The surface covered by this antibody Fv ran from a long helix rich in acidic residues across neighbouring strands and loops. It belonged to the putative septation protein SpoVG, from the Terrabacteria group. Every structure and binding outcome here came from prediction, not measurement.

The target sequence was: MNITDIKIRKLFSEGKVRAIVSIIFDGEFAVHDLKVIEGVERLFVAMPNRRSEDGRFQDIVHPISSDSRTQIESAILEKYEEAVAQADAEPHVETMNG

The starting Fv was: VH: QVQLQESGPGLVKPSQTLSLTCSFSGFSFNDNYYAIGWIRQPSGKGLEWLAHINGGGSTNYNPSLKSRLTISKDTSKNQVSLKITSVTAADTAVYFCAHSRRFSNAFSYWGQGTLVTVSS VL: DIQMTQSTSSLSASVGDRVTITCRASQSVSFYLNWYQQKPGKAVKLLIYYTNKLRSGVPSRFSGSGSGTDYTLTISSLQQEDFATYFCQQGYSLPLTFGQGTKLEIK

Modelled complex:
């Protein structure tokens, strides 16, 4: 399964959520609502999630191996860095594609 | 085109407060992605990260020095400042400011450094 | 704190040599590993970030690799201007920490 496109749907200038992201795999399968999050120590990527019945947030789409998670995260963060470098402090990089 | 320049007192007496200023140009410092950090290097020794501040004002400090450190920014002057209280000879070092992109917490651009000597 | 160890403090080589510099972390840094070049009288220069991503403007003879706790910087054909001190730095956890450096000297 190969990442064939990464789209920064929204880019935030402040707050802990830095971006909303979509990935396309193999030109055929899209995953929406990935987020670039400013953590205490580093940026990371949160998968699409929902609140489970026990009150915790549970990923609804996620990589199942550490290698896949690392590849997806690094690819998204690199695309995010490119978008930040290109943006002239514009917080409105398209609406989330739902 | 990104440039950073440190300025500092050169000589500080023990127990006093060391104040450093980083003047920067060539980038916008208004969002949370970019950070400016302070790193020091004692003579003949390695590099020690001290603190960083992002464009939104969030700060992080090296816990080994946290009680003595204050990092702040003045966006209108394109400056970031570091204060170190109660200095000793162990604080003698070259002090660098550096621009960071939060991906990998890598420091992309560095100033030339400013030597600070703590001596009576 | 994650300690970064560069086991070789000094390395002698000739122009044209392939040089490998190693860096070991006290615990996994999950590819958050950066490499810097320092020369006297010059600003520190970022070479490689996130293990193997070459910074724009850095010659392609520089490359990085590794995973977990073990990382390497490789210079495929050493040039005169590459004689410097090289530092690794982890970006995974605070405090951010550096290796003690490897000085690359002319043979």
């Amino acid at each position: 399964m190969n990442i064939t496109d990464i789209k920064i749907r929204k880019l935030f200038s402040e707050g802990k959520v830095r971006a909303i992201v979509s990935i396309i795999f193999d030109g055929e399968f899209a995953v929406h609502d990935l987020k670039v999050i400013e953590g205490v120590e580093r940026l990371f990527v949160a998968m699409p999630n929902r609140r489970s019945e026990d009150g915790r947030f549970q990923d609804i789409v996620h990589p199942i191996s550490s290698d896949s998670r690392t590849q997806i995260e690094s690819a998204i963060l690199e695309k995010y860095e490119e978008a930040v470098a290109q943006a002239d402090a514009e917080p409105h990089v398209e609406t989330m594609n739902g | 085109q990104v440039q950073l320049q440190e300025s500092g007192p050169g000589l500080v007496k023990p127990s006093q407060t060391l104040s450093l200023t980083c003047s920067f140009s060539g980038f916008s410092f208004n969002d949370n992605y970019y950070a400016i950090g302070w790193i020091r290097q004692p003579s003949g020794k390695g590099l020690e990260w001290l603190a960083h501040i992002n464009g939104g004002g969030s700060t992080n400090y090296n816990p080994s020095l946290k009680s003595r450190l204050t990092i702040s920014k003045d966006t209108s002057k394109n400056q970031v400042s570091l204060k170190i209280t109660s200095v000793t000879a162990a604080d003698t070092a070259v002090y660098f400011c550096a621009h960071s992109r939060r991906f990998s917490n890598a420091f992309s651009y560095w100033g030339q450094g400013t030597l600070v000597t703590v001596s009576s | 704190d994650i300690q970064m160890t560069q086991s070789t403090s000094s390395l002698s080589a000739s122009v044209g040599d392939r040089v490998t510099i190693t860096c070991r972390a006290s615990q996994s840094v999950s590819f958050y590993l950066n490499w810097y070049q320092q020369k006297p009288g010059k600003a520190v220069k970022l070479l490689i970030y996130y293990t193997n991503k070459l910074r724009s403007g850095v010659p392609s003879r520089f490359s990085g690799s590794g995973s977990g706790t073990d990382y390497t910087l490789t210079i495929s054909s050493l040039q005169q201007e590459d004689f410097a001190t090289y530092f690794c730095q982890q970006g995974y956890s605070l405090p951010l920490t550096f290796g003690q450096g490897t000085k690359l000297e002319i043979k």

HC and LC mark the binder's heavy and light chains, and residues without either label belong to the target. Numbering is sequential along each chain.

Trial 1 made the change HC R101V in CDR-H3, and computed binding went down. Arginine had rested against target E81 and formed a salt bridge with it. Valine kept the contact but could not pair with the charge, which probably explained the loss.

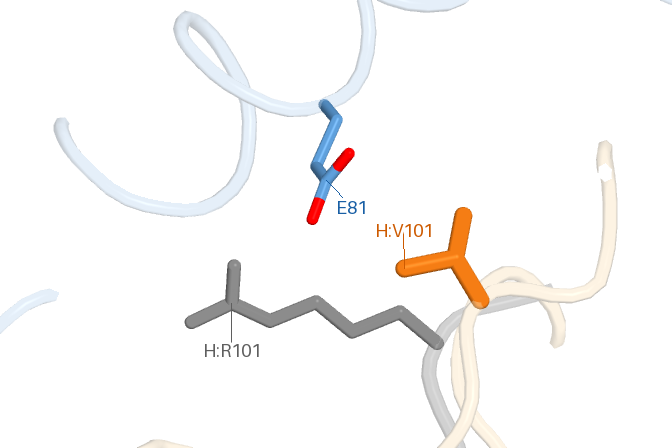
HC R101V beside target E81, with the old side chain gray, the new one orange and target residues blue. The close-ups each come from a single predicted structure, whose polar contacts are dashed; the discussion ignores those that don't recur across predictions.

Trial 2 combined HC Y34R in CDR-H1 with LC Y50T in CDR-L2, and computed binding fell far below that of the start. The tyrosines had lain against V84 and S74, respectively, on the target helix. The variant could not be placed reliably, and neither change could be blamed alone.

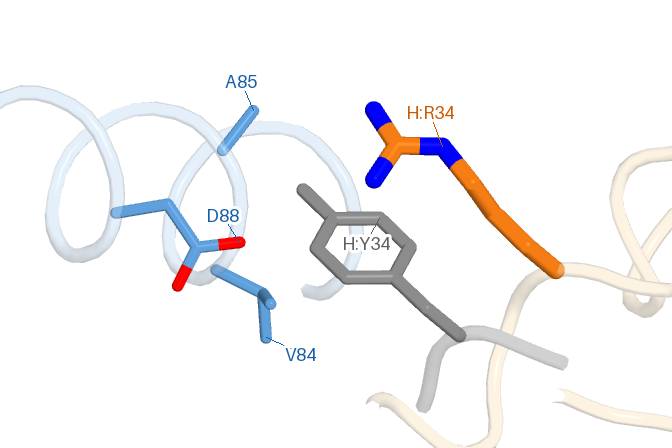
HC Y34R with target V84, A85 and D88.

With HC D31N in CDR-H1, trial 3 sent computed binding up. Both side chains lay against target S13, but HC S28 now hydrogen-bonded to D88 and HC Y33 reached A87. Removing a negative charge may have helped the loop settle by the acidic end of the helix. This variant became the current lead.

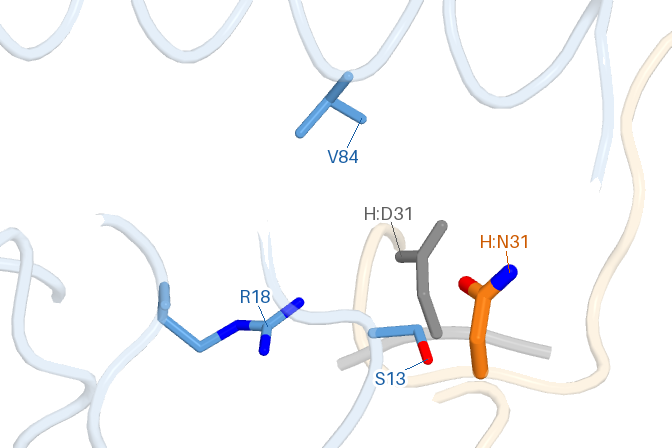
HC D31N among target S13, R18 and V84.

Trial 4 added HC A106H in CDR-H3, and computed binding dropped. Alanine had made no lasting contact, and histidine only grazed target E81. The hydrogen bonds from HC S28 to D88 and from HC N32 to the S13 backbone disappeared, suggesting that in this setting the extra bulk disturbed CDR-H1.

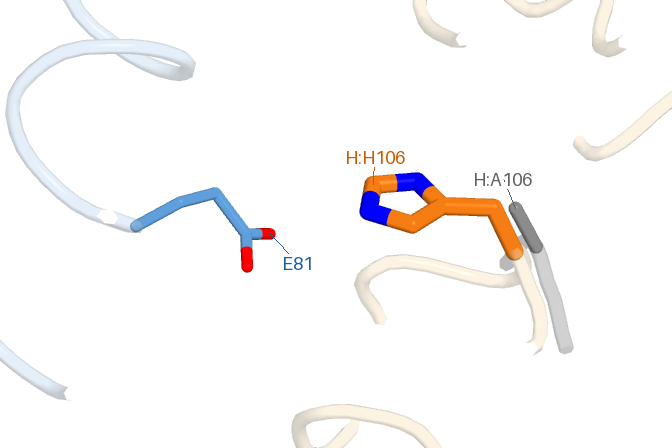
HC A106H near target E81.

Trial 5 tried HC R101V on the current lead, where computed binding went down sharply. Here arginine had touched E81 without a salt bridge, so lost charge pairing could not be the whole explanation. Valine made no stable contact, and the same CDR-H1 hydrogen bonds were lost as in trial 4.

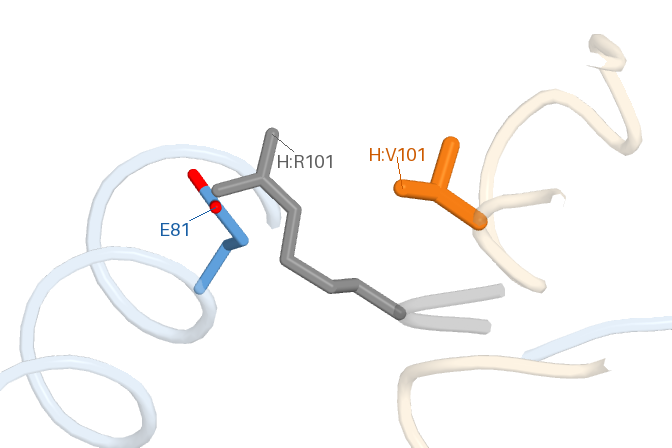
HC R101V next to target E81.

In trial 6, HC F103R in CDR-H3 brought computed binding down steeply. Phenylalanine had spread over target S74, L77, E78 and E81, with its backbone hydrogen-bonded to E81. Arginine touched L77 and hydrogen-bonded to S74. Despite the nearby acids, a flexible, charged side chain seemed poorly suited to this patch.

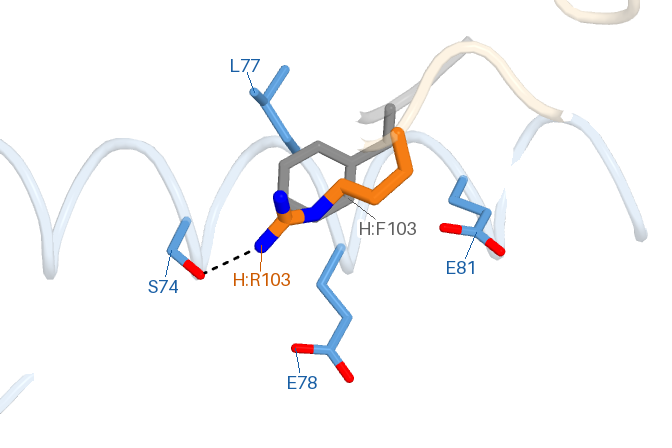
HC F103R against target S74, L77, E78 and E81.

LC Y50R, in trial 7, also took computed binding far down. Tyrosine had covered target T70 and S74 and hydrogen-bonded to E73. Arginine retained only S74, and the binder shifted on the target. Positive charge apparently could not replace the fit of the ring and its hydroxyl.

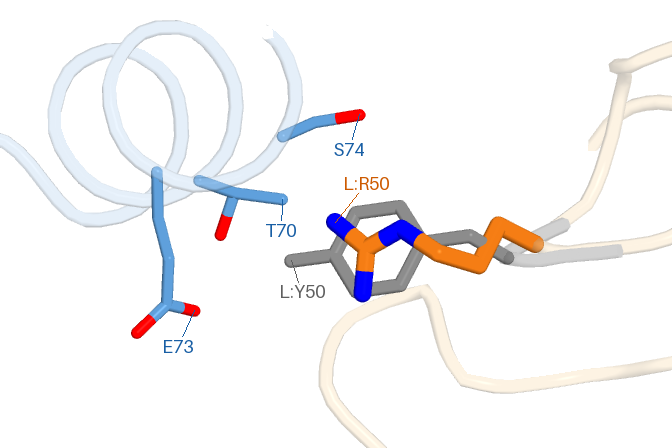
LC Y50R with target T70, E73 and S74.

Trial 8, HC Y33F/F103G, left computed binding about level. In CDR-H1, HC F33 kept S13 and V84 while trading A87 for L11 and F12. Glycine gave up the HC F103 ring's helix contacts and merely brushed L43 and E81. One change may have offset the other, or the ring may have been dispensable here. Neither was carried forward.

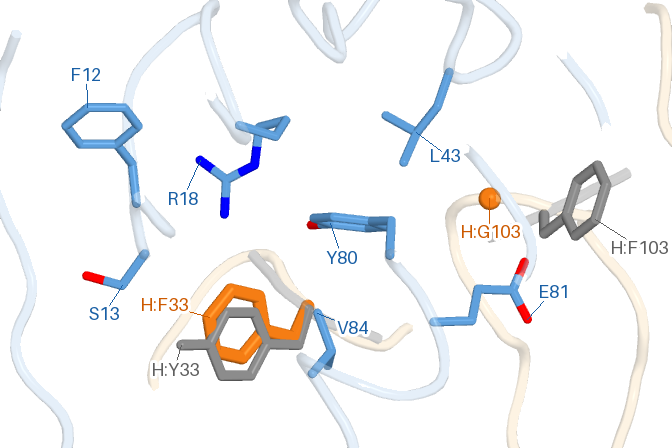
HC Y33F/F103G with target residues including F12, S13, L43, E81 and V84.

Trial 9 introduced HC R102S in CDR-H3, and computed binding went up. Arginine had formed a salt bridge with target E38 and leaned on L43, whereas serine scarcely reached E81. However, HC N32 gained hydrogen bonds to R18 and the G15 backbone. A small, neutral residue plausibly relieved crowding or repulsion near the positive R18. The current lead now carried HC D31N/R102S.

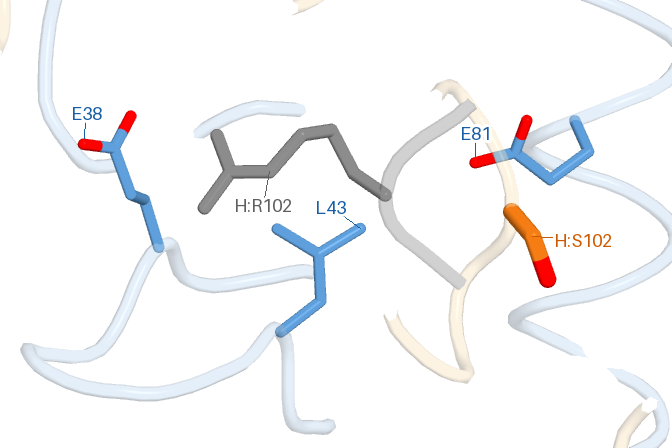
HC R102S with target E38, L43 and E81.

Trial 10 applied HC R101V/A106H, and computed binding rose. Valine stayed against E81 without the salt bridge, while histidine supplied a hydrogen bond to that glutamate where alanine had offered nothing. HC F103 left L77 and E78 for E38 and V40, and the HC S102 backbone bonded to R18.

Each change had hurt alone in earlier designs. Histidine may have taken over as the polar partner of E81 once arginine was gone, but HC R102S was now present too, so pairing and background could not be separated. Both changes joined the current lead.

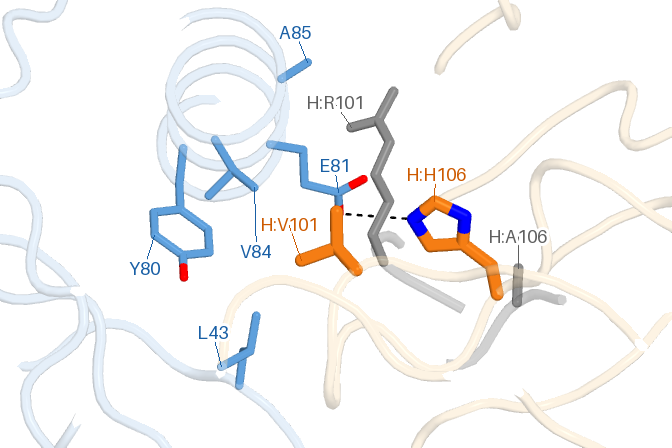
HC R101V/A106H among target L43, Y80, E81, V84 and A85.

After LC L94S in CDR-L3, computed binding held roughly steady in trial 11, and the change was not kept. Leucine's packing against target E41 vanished, but the hydrogen bond from the binder's backbone survived, suggesting that the side chain mattered little.

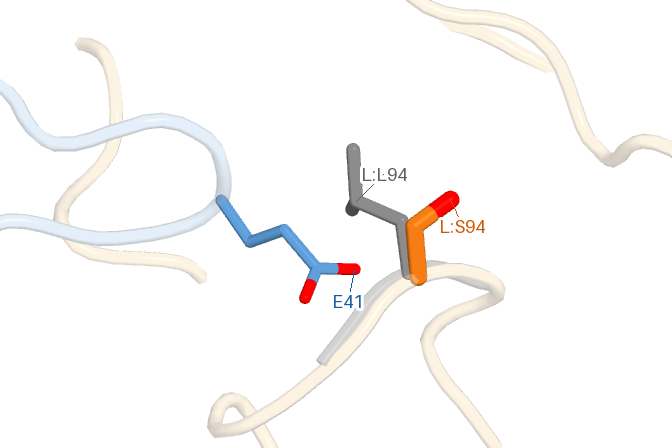
LC L94S beside target E41.

Trial 12 tested HC N32D/F103G, and computed binding plunged. The CDR-H1 asparagine had hydrogen-bonded with S13, G15 and R18, while phenylalanine had lain along E38 and V40 through L43, pairing backbones with L43. No dependable pose emerged for the variant. Aspartate may have been repelled by nearby E14 and E38, and glycine may have loosened CDR-H3, but their effects were not isolated.

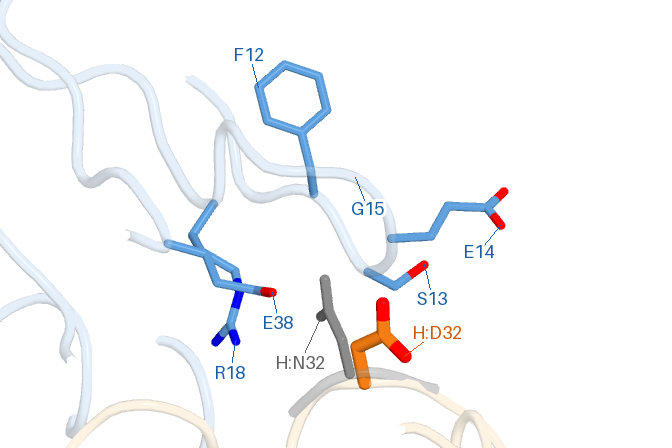
HC N32D, laid onto the earlier design's pose, with target F12 through G15, R18 and E38.

Trial 13 paired HC F27L in CDR-H1 with LC Y50F, and computed binding went down a long way. HC F27 had only skimmed D88, and leucine made no regular contact. LC Y50 had by now moved onto L77 and E81, hydrogen-bonding to the latter, whereas phenylalanine sat by T70 and S74. The missing hydroxyl was a plausible cause, though that change was never tested alone.

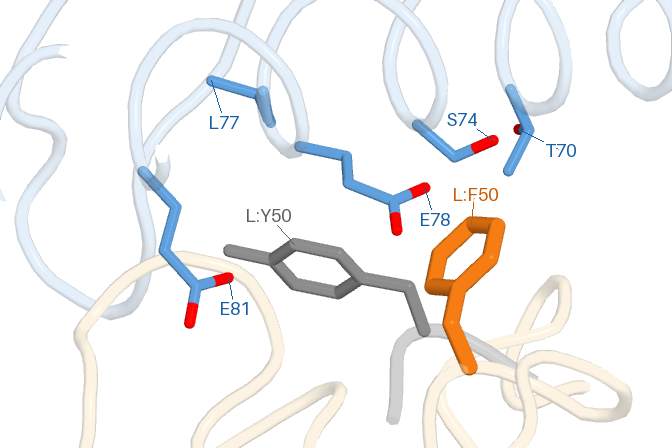
LC Y50F with target T70, S74, L77, E78 and E81.

In trial 14, HC Y33H made little difference to computed binding. Histidine preserved the contacts with target L11, S13 and V84, lost A87 and added a hydrogen bond to the F12 backbone. The exchange appeared even, and tyrosine stayed.

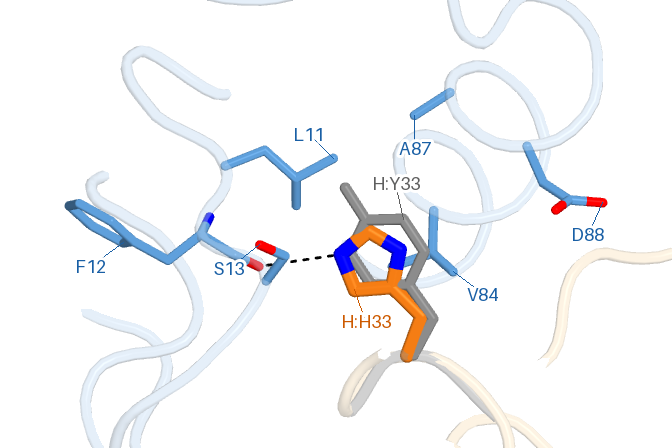
HC Y33H among target L11, F12, S13, V84, A87 and D88.

Trial 15 made the framework change LC Y49F, and computed binding was essentially unchanged. Either ring rested on target E78, so this hydroxyl seemed unnecessary. The current lead was retained.

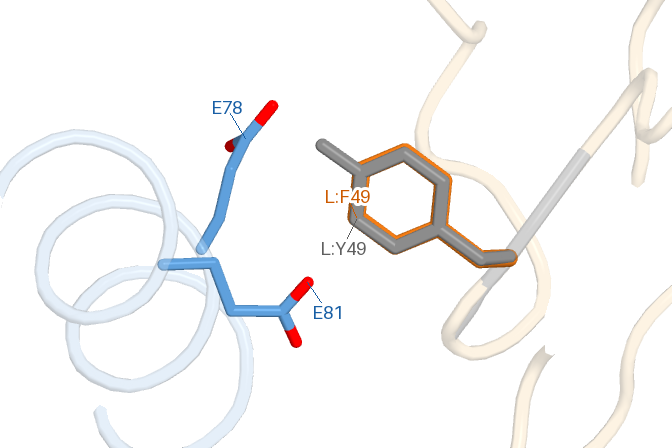
LC Y49F beside target E78 and E81.

With HC Y33Q in trial 16, computed binding again stayed about the same, and the change was set aside. Glutamine lost L11 and A87 but still covered S13 and V84, suggesting that this position did not need an aromatic ring.

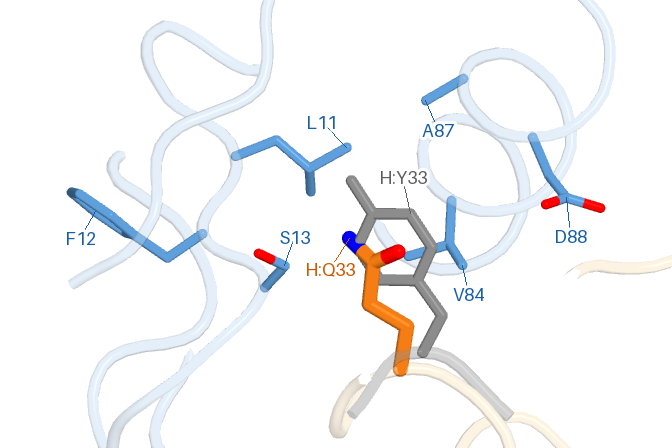
HC Y33Q with target L11, F12, S13, V84, A87 and D88.

The best design of the series was HC D31N/R101V/R102S/A106H with the starting light chain. Its computed binding stood far above that of the start, and its interface was predicted with confidence.

Its sequence was: VH: QVQLQESGPGLVKPSQTLSLTCSFSGFSFNNNYYAIGWIRQPSGKGLEWLAHINGGGSTNYNPSLKSRLTISKDTSKNQVSLKITSVTAADTAVYFCAHSVSFSNHFSYWGQGTLVTVSS VL: DIQMTQSTSSLSASVGDRVTITCRASQSVSFYLNWYQQKPGKAVKLLIYYTNKLRSGVPSRFSGSGSGTDYTLTISSLQQEDFATYFCQQGYSLPLTFGQGTKLEIK

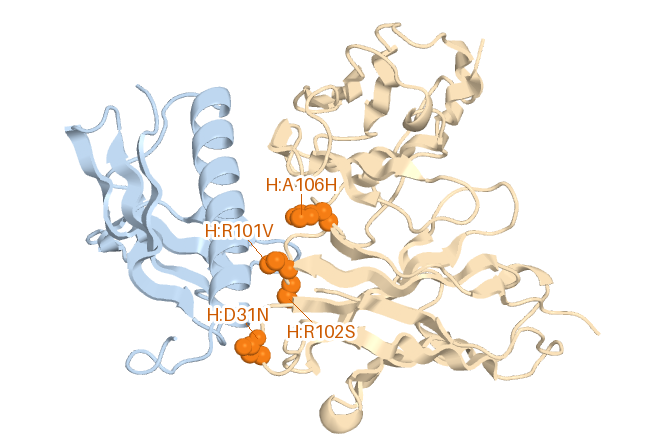
The final complex, with the target pale blue, the binder pale orange and the HC D31N/R101V/R102S/A106H side chains as orange spheres.

Overall, the predictions favored a binder that held the target's loops and helix together, largely through neutral polar and aromatic residues. In CDR-H1, that meant asparagines at HC 31 and 32 along the stretch from S13 to R18, with HC S28 and HC Y34 by D88. In CDR-H3, they favored a small serine at HC 102 near R18, phenylalanine at HC 103 along E38 to L43, and, in that setting, valine at HC 101 together with histidine at HC 106 against E81. The light chain contributed LC Y50 at L77 and E81, a salt bridge from LC K53 to E78, and LC Y32 and LC Y92 against R42.

HC 33, LC 49 and LC 94 tolerated the substitutions tried. The predictions argued against replacing the aromatics at HC 103 or LC 50 with arginine, however acidic the helix, and against making HC R101V or HC A106H alone while HC 102 was still arginine.